The target is a nuclear transport factor 2 family protein from Bacteroidota.

Target sequence: MFEQNSQDIQGVIENYFHGIFYGDTVKLASAFHPDCVLYGDINGEPYVKTLTAYLQGVKNRKSPSDLGETFSMQLIGIELLGNNAMVKLHVPMLGFNYYDLLSLTKINGKWLIVNKLFTNIPVVR

Starting binder: SEEERARRESREIVRIAIRLGMSEADARRLDAALVRLAKSTDGGERAELRKQIRELLGLVAFT

All structures and outcomes here are computed predictions, and none comes from a binding measurement.

Round 1. What does E12R do in the binder's first helix, where Glu12 has no lasting contact with the target?

Prediction: The variant is predicted to bind better and becomes the running best. Arg12 hydrogen bonds to the backbone of target Gly95, probably because arginine is long enough to reach it and, unlike glutamate, can donate to a carbonyl.

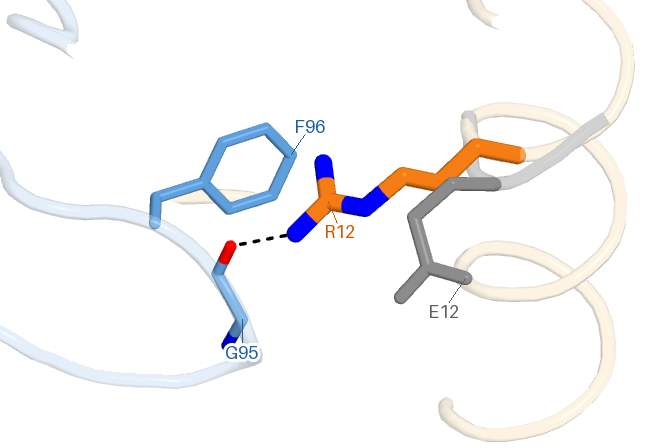
E12R beside target Gly95 and Phe96, with the old side chain gray, the new one orange and target residues blue. Throughout, dashed lines are the polar contacts of just the one model drawn; the discussion ignores those that don't recur across predictions.

Round 2. Binder Gly58, in the third helix, only grazes target Lys49 and Gly57. How does G58Q fare?

Prediction: It ranks lower, so glycine stays. Gln58 rests against target Tyr47 and makes a backbone hydrogen bond to Lys49, but the binder loses contacts with target Asn60 and Lys62. The added side chain may nudge the neighboring loop out of place.

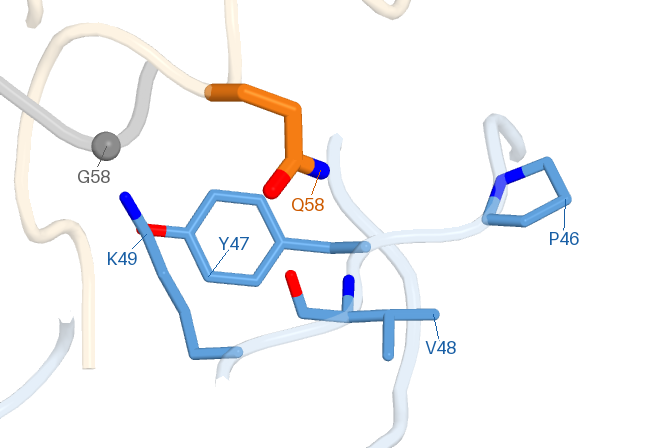
G58Q with target Pro46, Tyr47, Val48 and Lys49.

Round 3. What follows from I13T, given that Ile13 in the first helix lies against target Asn43 and Phe96?

Prediction: The design is predicted to bind far worse, and Ile13 is kept. The variant cannot be placed reliably on the target. Threonine is smaller and more polar, so it probably covers the phenylalanine ring less well.

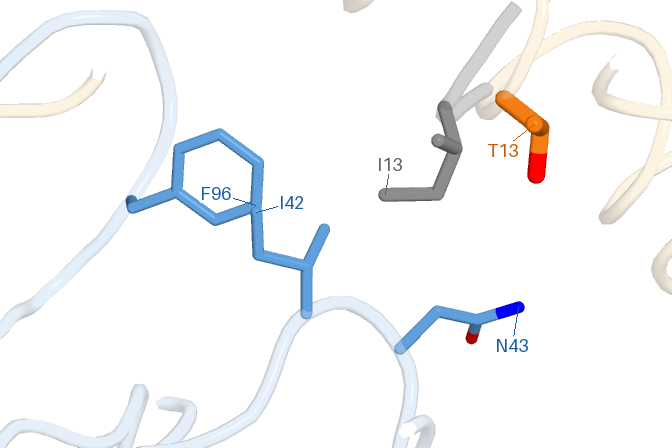
I13T laid onto the earlier design's pose, near target Ile42, Asn43 and Phe96.

Round 4. How do R19N, L34E and L57M act together? In the first helix, Arg19 brushes target Lys62, Leu67, Leu94 and Gly95. Leu34 in the second helix has no steady target partner, and Leu57 in the third meets target Ile42.

Prediction: The combination is computed to be highly unfavorable and is dropped. With no dependable complex to inspect, blame cannot be assigned. One possibility is that a charge at position 34 disturbs the binder's own fold.

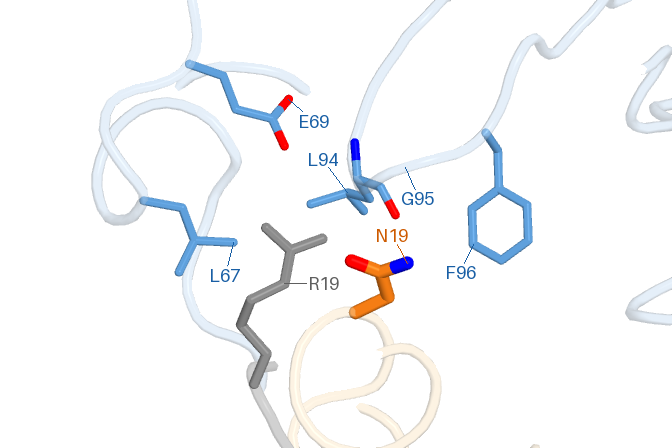
R19N superimposed on the earlier design's pose, near target Leu67, Leu94 and Gly95.

Round 5. What about R12E, R19D and T63N? Binder Arg12 bonds to target Gly95, while binder Arg19 makes only glancing contacts. Thr63, ending the binder's terminal loop, nestles among target Tyr54, Tyr98, Lys116 and Phe118, hydrogen bonding to Lys116 and, through its backbone, to target Tyr54 and Arg61.

Prediction: This set ranks far lower and is discarded. No binding mode is clear. Reversing two charges while altering a closely fitted residue could cost support in several places.

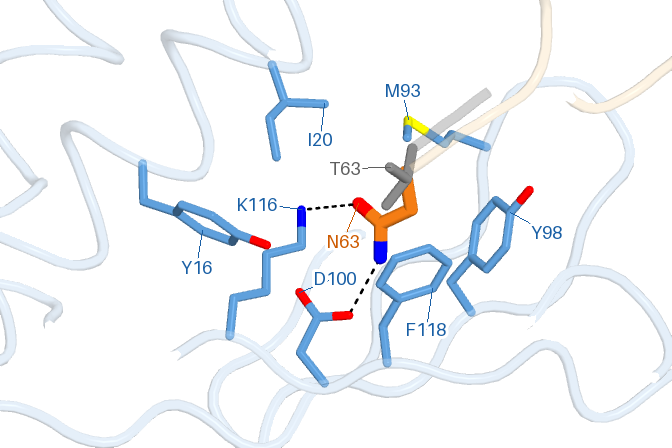
T63N among target Tyr98, Asp100, Lys116 and Phe118.

Round 6. Where do R19N, R50N and T63M leave the design? They replace the lightly engaged Arg19, the third helix's Arg50, which forms a salt bridge with target Glu45, and Thr63 in its aromatic pocket.

Prediction: Together they are expected to hurt badly, and none is kept. The binder's placement is uncertain. Asparagine cannot preserve the charge pair and methionine may crowd the pocket, but the effects are not separated.

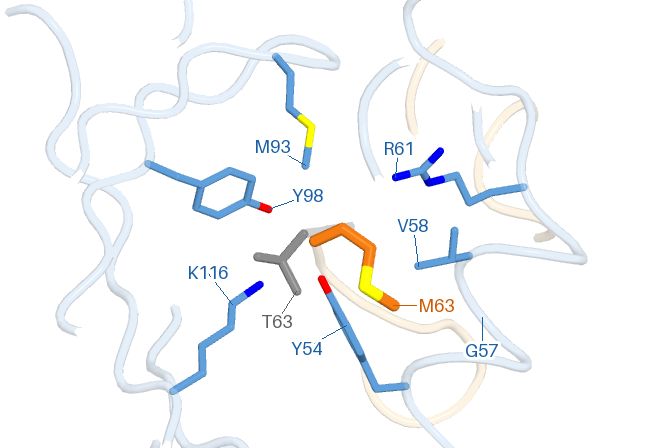
T63M with target Tyr54, Arg61, Tyr98 and Lys116.

Round 7. Phe62 in the binder's loop sits against target Ile42 and Phe96, with a backbone hydrogen bond to Tyr98. What is the effect of F62D?

Prediction: Much worse binding is predicted, so Phe62 stays. No convincing complex emerges. Aspartate probably fails here because it removes a broad nonpolar surface and puts a charge where shedding water is costly.

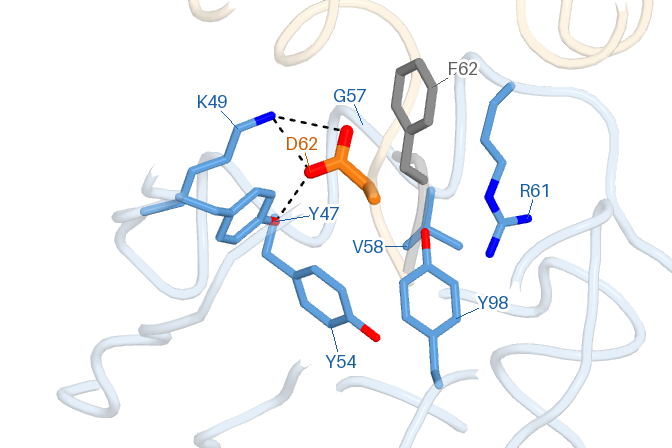
F62D with target Tyr47, Tyr54, Arg61 and Tyr98.

Round 8. How does the binder respond to R12E, A61P and T63N? Its Arg12 reaches target Gly95, and its Thr63 fills the aromatic pocket. Loop residue Ala61 touches target Tyr54, Gly57, Val58 and Arg61, with backbone hydrogen bonds to Gly57 and Arg61.

Prediction: The variant ranks lower and is set aside. Glu12 loses the Gly95 bond, Pro61 no longer touches target Tyr54 or Val58, and Asn63 gives up target Tyr54 and Tyr98. A looser fit along the loop may contribute.

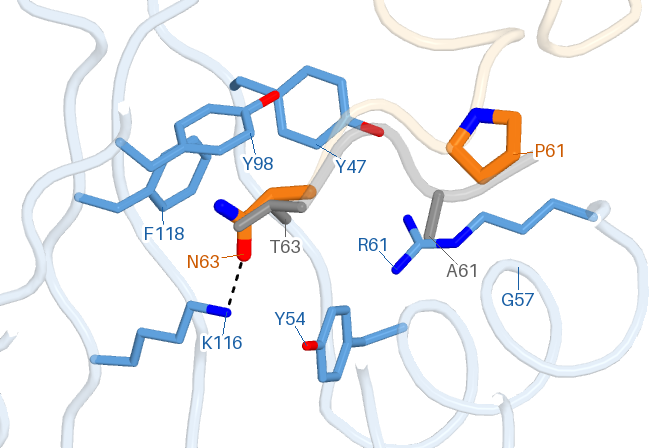
T63N and A61P with target Tyr54, Gly57, Arg61 and Lys116.

Round 9. What does T63N do alone, replacing the threonine held by target Tyr54, Arg61, Tyr98, Lys116 and Phe118?

Prediction: The edit is computed to be unfavorable, and Thr63 remains. Asn63 adds hydrogen bonds, including one to target Asp100, but loses the packing against Tyr54 and the backbone bond to Arg61. Binder Leu20 also parts from target Lys62 and Leu94. In this setting, extra polar bonds seem not to repay the lost fit.

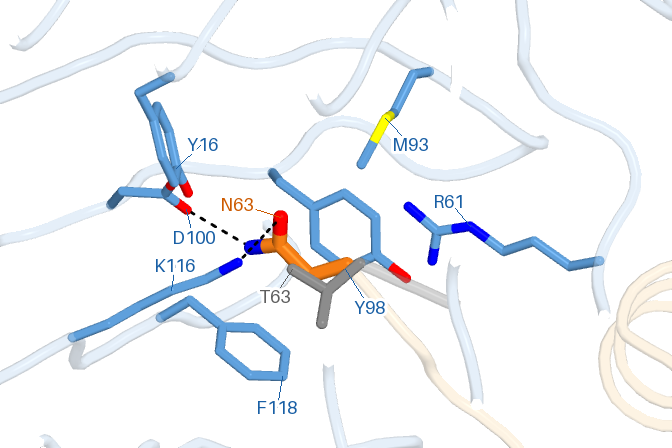
T63N beside target Arg61, Tyr98, Asp100 and Lys116.

Round 10. What happens with I13M, R19N and T63H? Binder Ile13 contacts target Asn43 and Phe96, binder Arg19 skims the area around target Leu67, and Thr63 occupies the pocket.

Prediction: The trio is predicted to bind far worse and is not retained. Its position on the target is unresolved. Either methionine or histidine might fit poorly where a branched side chain sat, though this round cannot say which edit matters.

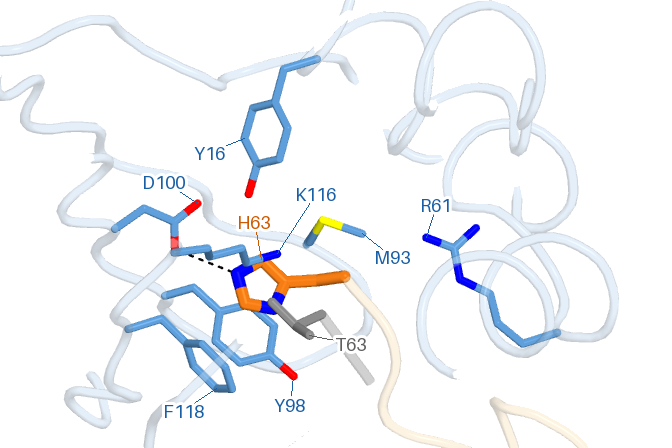
T63H near target Tyr98, Asp100, Lys116 and Phe118.

Round 11. And T63H by itself, at the threonine lodged between target Lys116 and the aromatic rings?

Prediction: It ranks far lower, leaving the running best unchanged. Again there is no trustworthy pose. Histidine's ring is plausibly too bulky for this pocket, and this edit alone could account for the previous round's result.

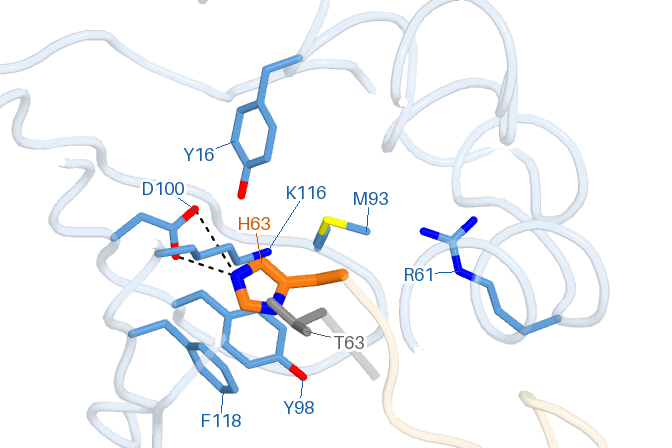
T63H with target Arg61, Met93, Tyr98 and Lys116.

Round 12. Leu20 in the first helix leans on target Leu94 and shares a backbone hydrogen bond with target Lys62. How does L20R compare?

Prediction: The edit is expected to hurt greatly, so leucine is retained. No reliable contacts can be read. Arginine probably suits the nonpolar patch poorly, and nearby target Arg61 and Lys62 may repel it.

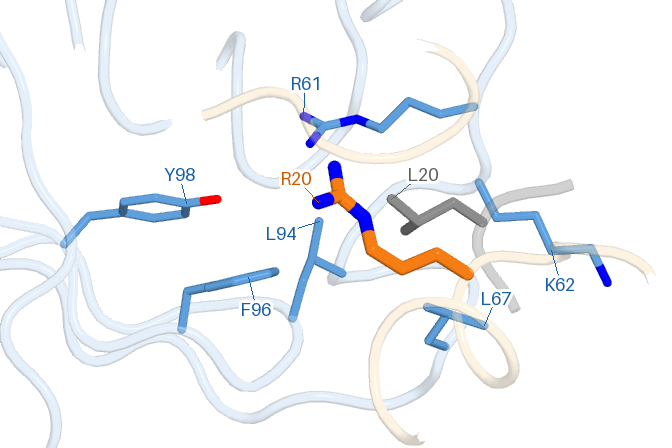
L20R among target Arg61, Lys62, Leu94 and Phe96.

Round 13. What comes of I16K, L59Y and F62Y? Ile16 in the first helix touches target Phe96, and Leu59 in the third makes a backbone hydrogen bond to target Asn60. Binder Phe62 meets target Ile42, Phe96 and Tyr98.

Prediction: These edits are computed to be strongly unfavorable and are left behind. The binder finds no well-defined position. Adding a charge and a hydroxyl around target Phe96 may spoil a hydrophobic cluster, although Tyr59 could also contribute.

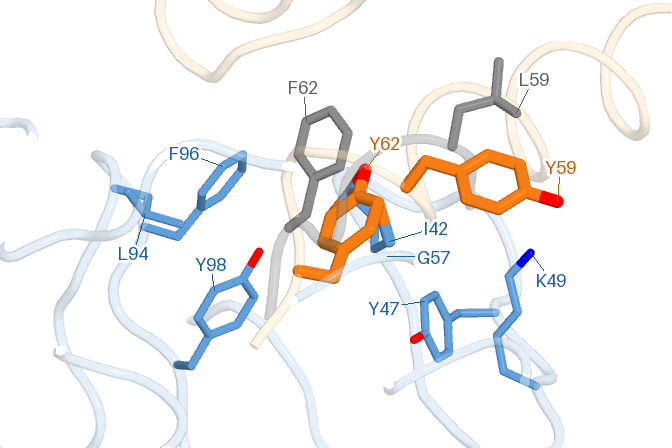
F62Y and L59Y with target Ile42, Tyr47, Phe96 and Tyr98.

Round 14. Arg54 in the third helix makes a backbone hydrogen bond to target Lys49. Where does R54K rank?

Prediction: It ranks about level, and Arg54 stays. Lys54 only brushes target Val48 and Lys49. Both side chains are long and positive, which may be all this position needs.

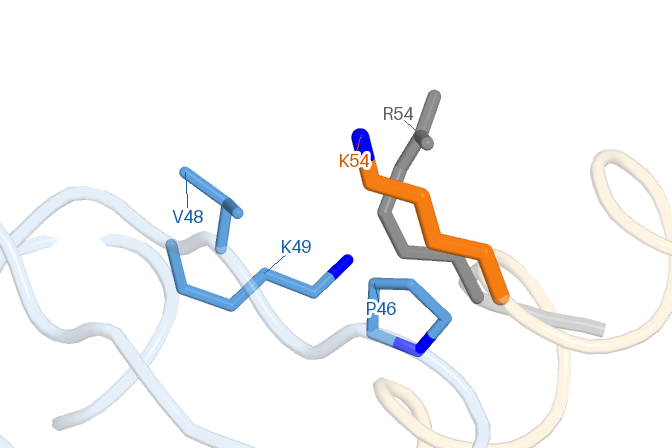
R54K beside target Pro46, Val48 and Lys49.

Round 15. How do A17Y, R19N and L57M fare as a group? Ala17 in the first helix has no persistent target contact, binder Arg19 grazes target Lys62, Leu67, Leu94 and Gly95, and binder Leu57 touches target Ile42.

Prediction: The design is predicted to bind better, and all three edits enter the running best. Tyr17 lightly touches target Phe96, Asn19 rests on target Leu67 and bonds backbone to backbone with Lys62, and Met57 spans target Ile42 and Glu45.

The pose shifts. Binder Gly58 and Val60 gain backbone bonds to target Lys49 and Tyr47, while binder Arg12 and Ile13 lose their earlier contacts. The gain may come from this reseating, with no single edit isolated. Round 4 shares R19N and L57M, so the contrast points to harm from L34E, help from A17Y, or both.

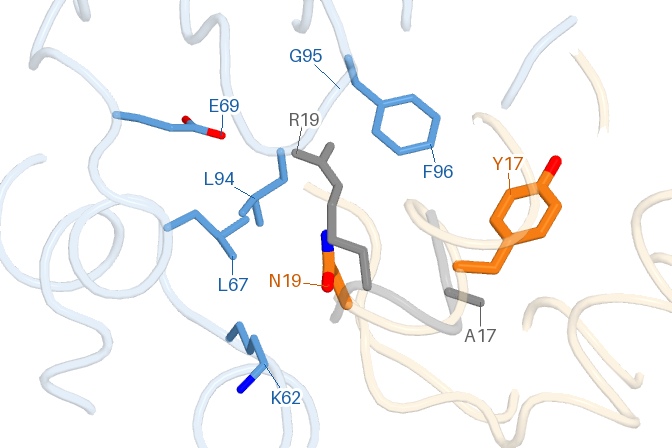
R19N and A17Y with target Lys62, Leu67, Leu94 and Phe96.

Round 16. With binder Asn19 now against target Leu67 and bonded to the backbone of target Lys62, what does N19S do?

Prediction: Serine ranks far lower, so Asn19 is kept. The backbone bond survives, but the Leu67 contact disappears. Serine may simply be too short, though that loss hardly explains so large a drop.

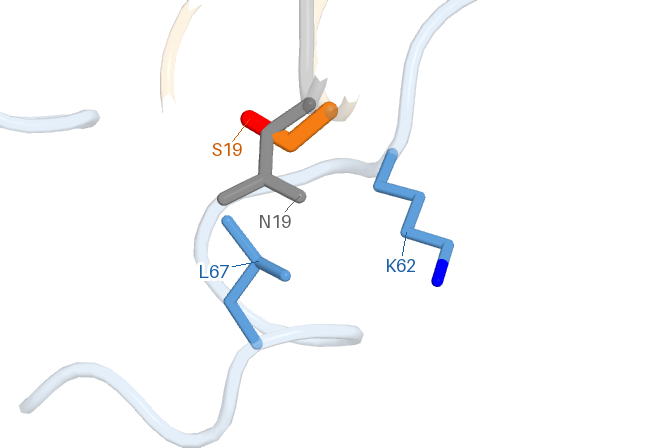
N19S with target Lys62 and Leu67.

Round 17. What is the effect of I16L, R50H and A61E? Binder Ile16 contacts target Phe96, and binder Arg50 contacts target Glu45. Ala61 fits against target Tyr54, Gly57 and Val58, its backbone bonded to target Arg61.

Prediction: The set is expected to hurt severely and is rejected. Leu16 leaves Phe96 and just skims target Leu94, while His50 hydrogen bonds to Glu45. Glu61 gains a salt bridge with target Lys49 and a hydrogen bond to Tyr47, but the binder's backbone bonds to both vanish. The larger side chain may displace the loop, and Leu16 may add to the cost.

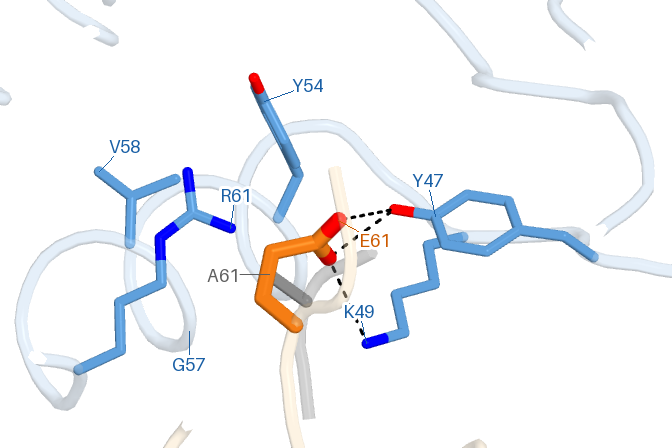
A61E among target Tyr47, Lys49, Tyr54 and Arg61.

Round 18. How do R50H, G58D and T63N combine? Binder Arg50 lies against target Glu45, Gly58 has a backbone bond to target Lys49, and Thr63 sits in the aromatic pocket.

Prediction: Computed binding is essentially unchanged, and the running best stands. His50 touches and hydrogen bonds to Glu45, Asp58 adds a salt bridge with Lys49, and Asn63 bonds to target Asp100 but loses packing against Tyr54. Since T63N alone ranks lower in round 9, its companions or the shifted pose may compensate.

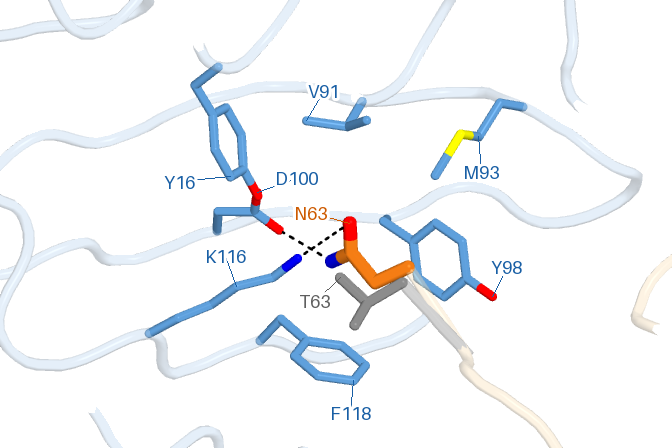
T63N with target Met93, Tyr98, Asp100, Lys116 and Phe118.

The best design overall comes from round 15. It carries E12R, A17Y, R19N and L57M and is predicted to bind far better than the start.

Final binder: SEEERARRESRRIVRIYINLGMSEADARRLDAALVRLAKSTDGGERAELRKQIRELMGLVAFT

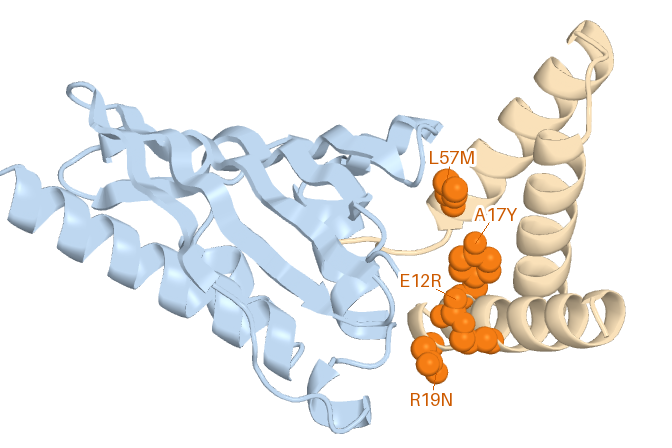
The whole final complex, with the target pale blue, the binder pale orange and side chains that differ from the start as orange spheres.

The predictions favor a binder whose terminal loop lies close along the target, with backbone hydrogen bonds from positions 58 and 60 through 63 to target Lys49, Tyr47, Tyr54, Arg61 and Tyr98. That loop does best with a small alanine at 61, a hydrophobic phenylalanine at 62 against target Ile42, Tyr47 and Phe96, and a compact threonine at 63 that both fills the aromatic pocket and bonds to target Lys116.

On the binder's helices, they favor nonpolar Ile16 and Leu20 over target Phe96 and Leu94, and asparagine over serine at 19 beside target Leu67. Tyr17 and Met57 are supported only as a group with Asn19. Arginine at 12 and isoleucine at 13 are preferred in the earlier pose, though their contacts fade after the shift. Position 54 accepts lysine as well as arginine.

The predictions argue against charge at binder positions 20 and 62, a bulky ring at 63 and glutamine at 58. More broadly, new polar contacts appear to be a poor trade when they cost existing packing or backbone hydrogen bonds.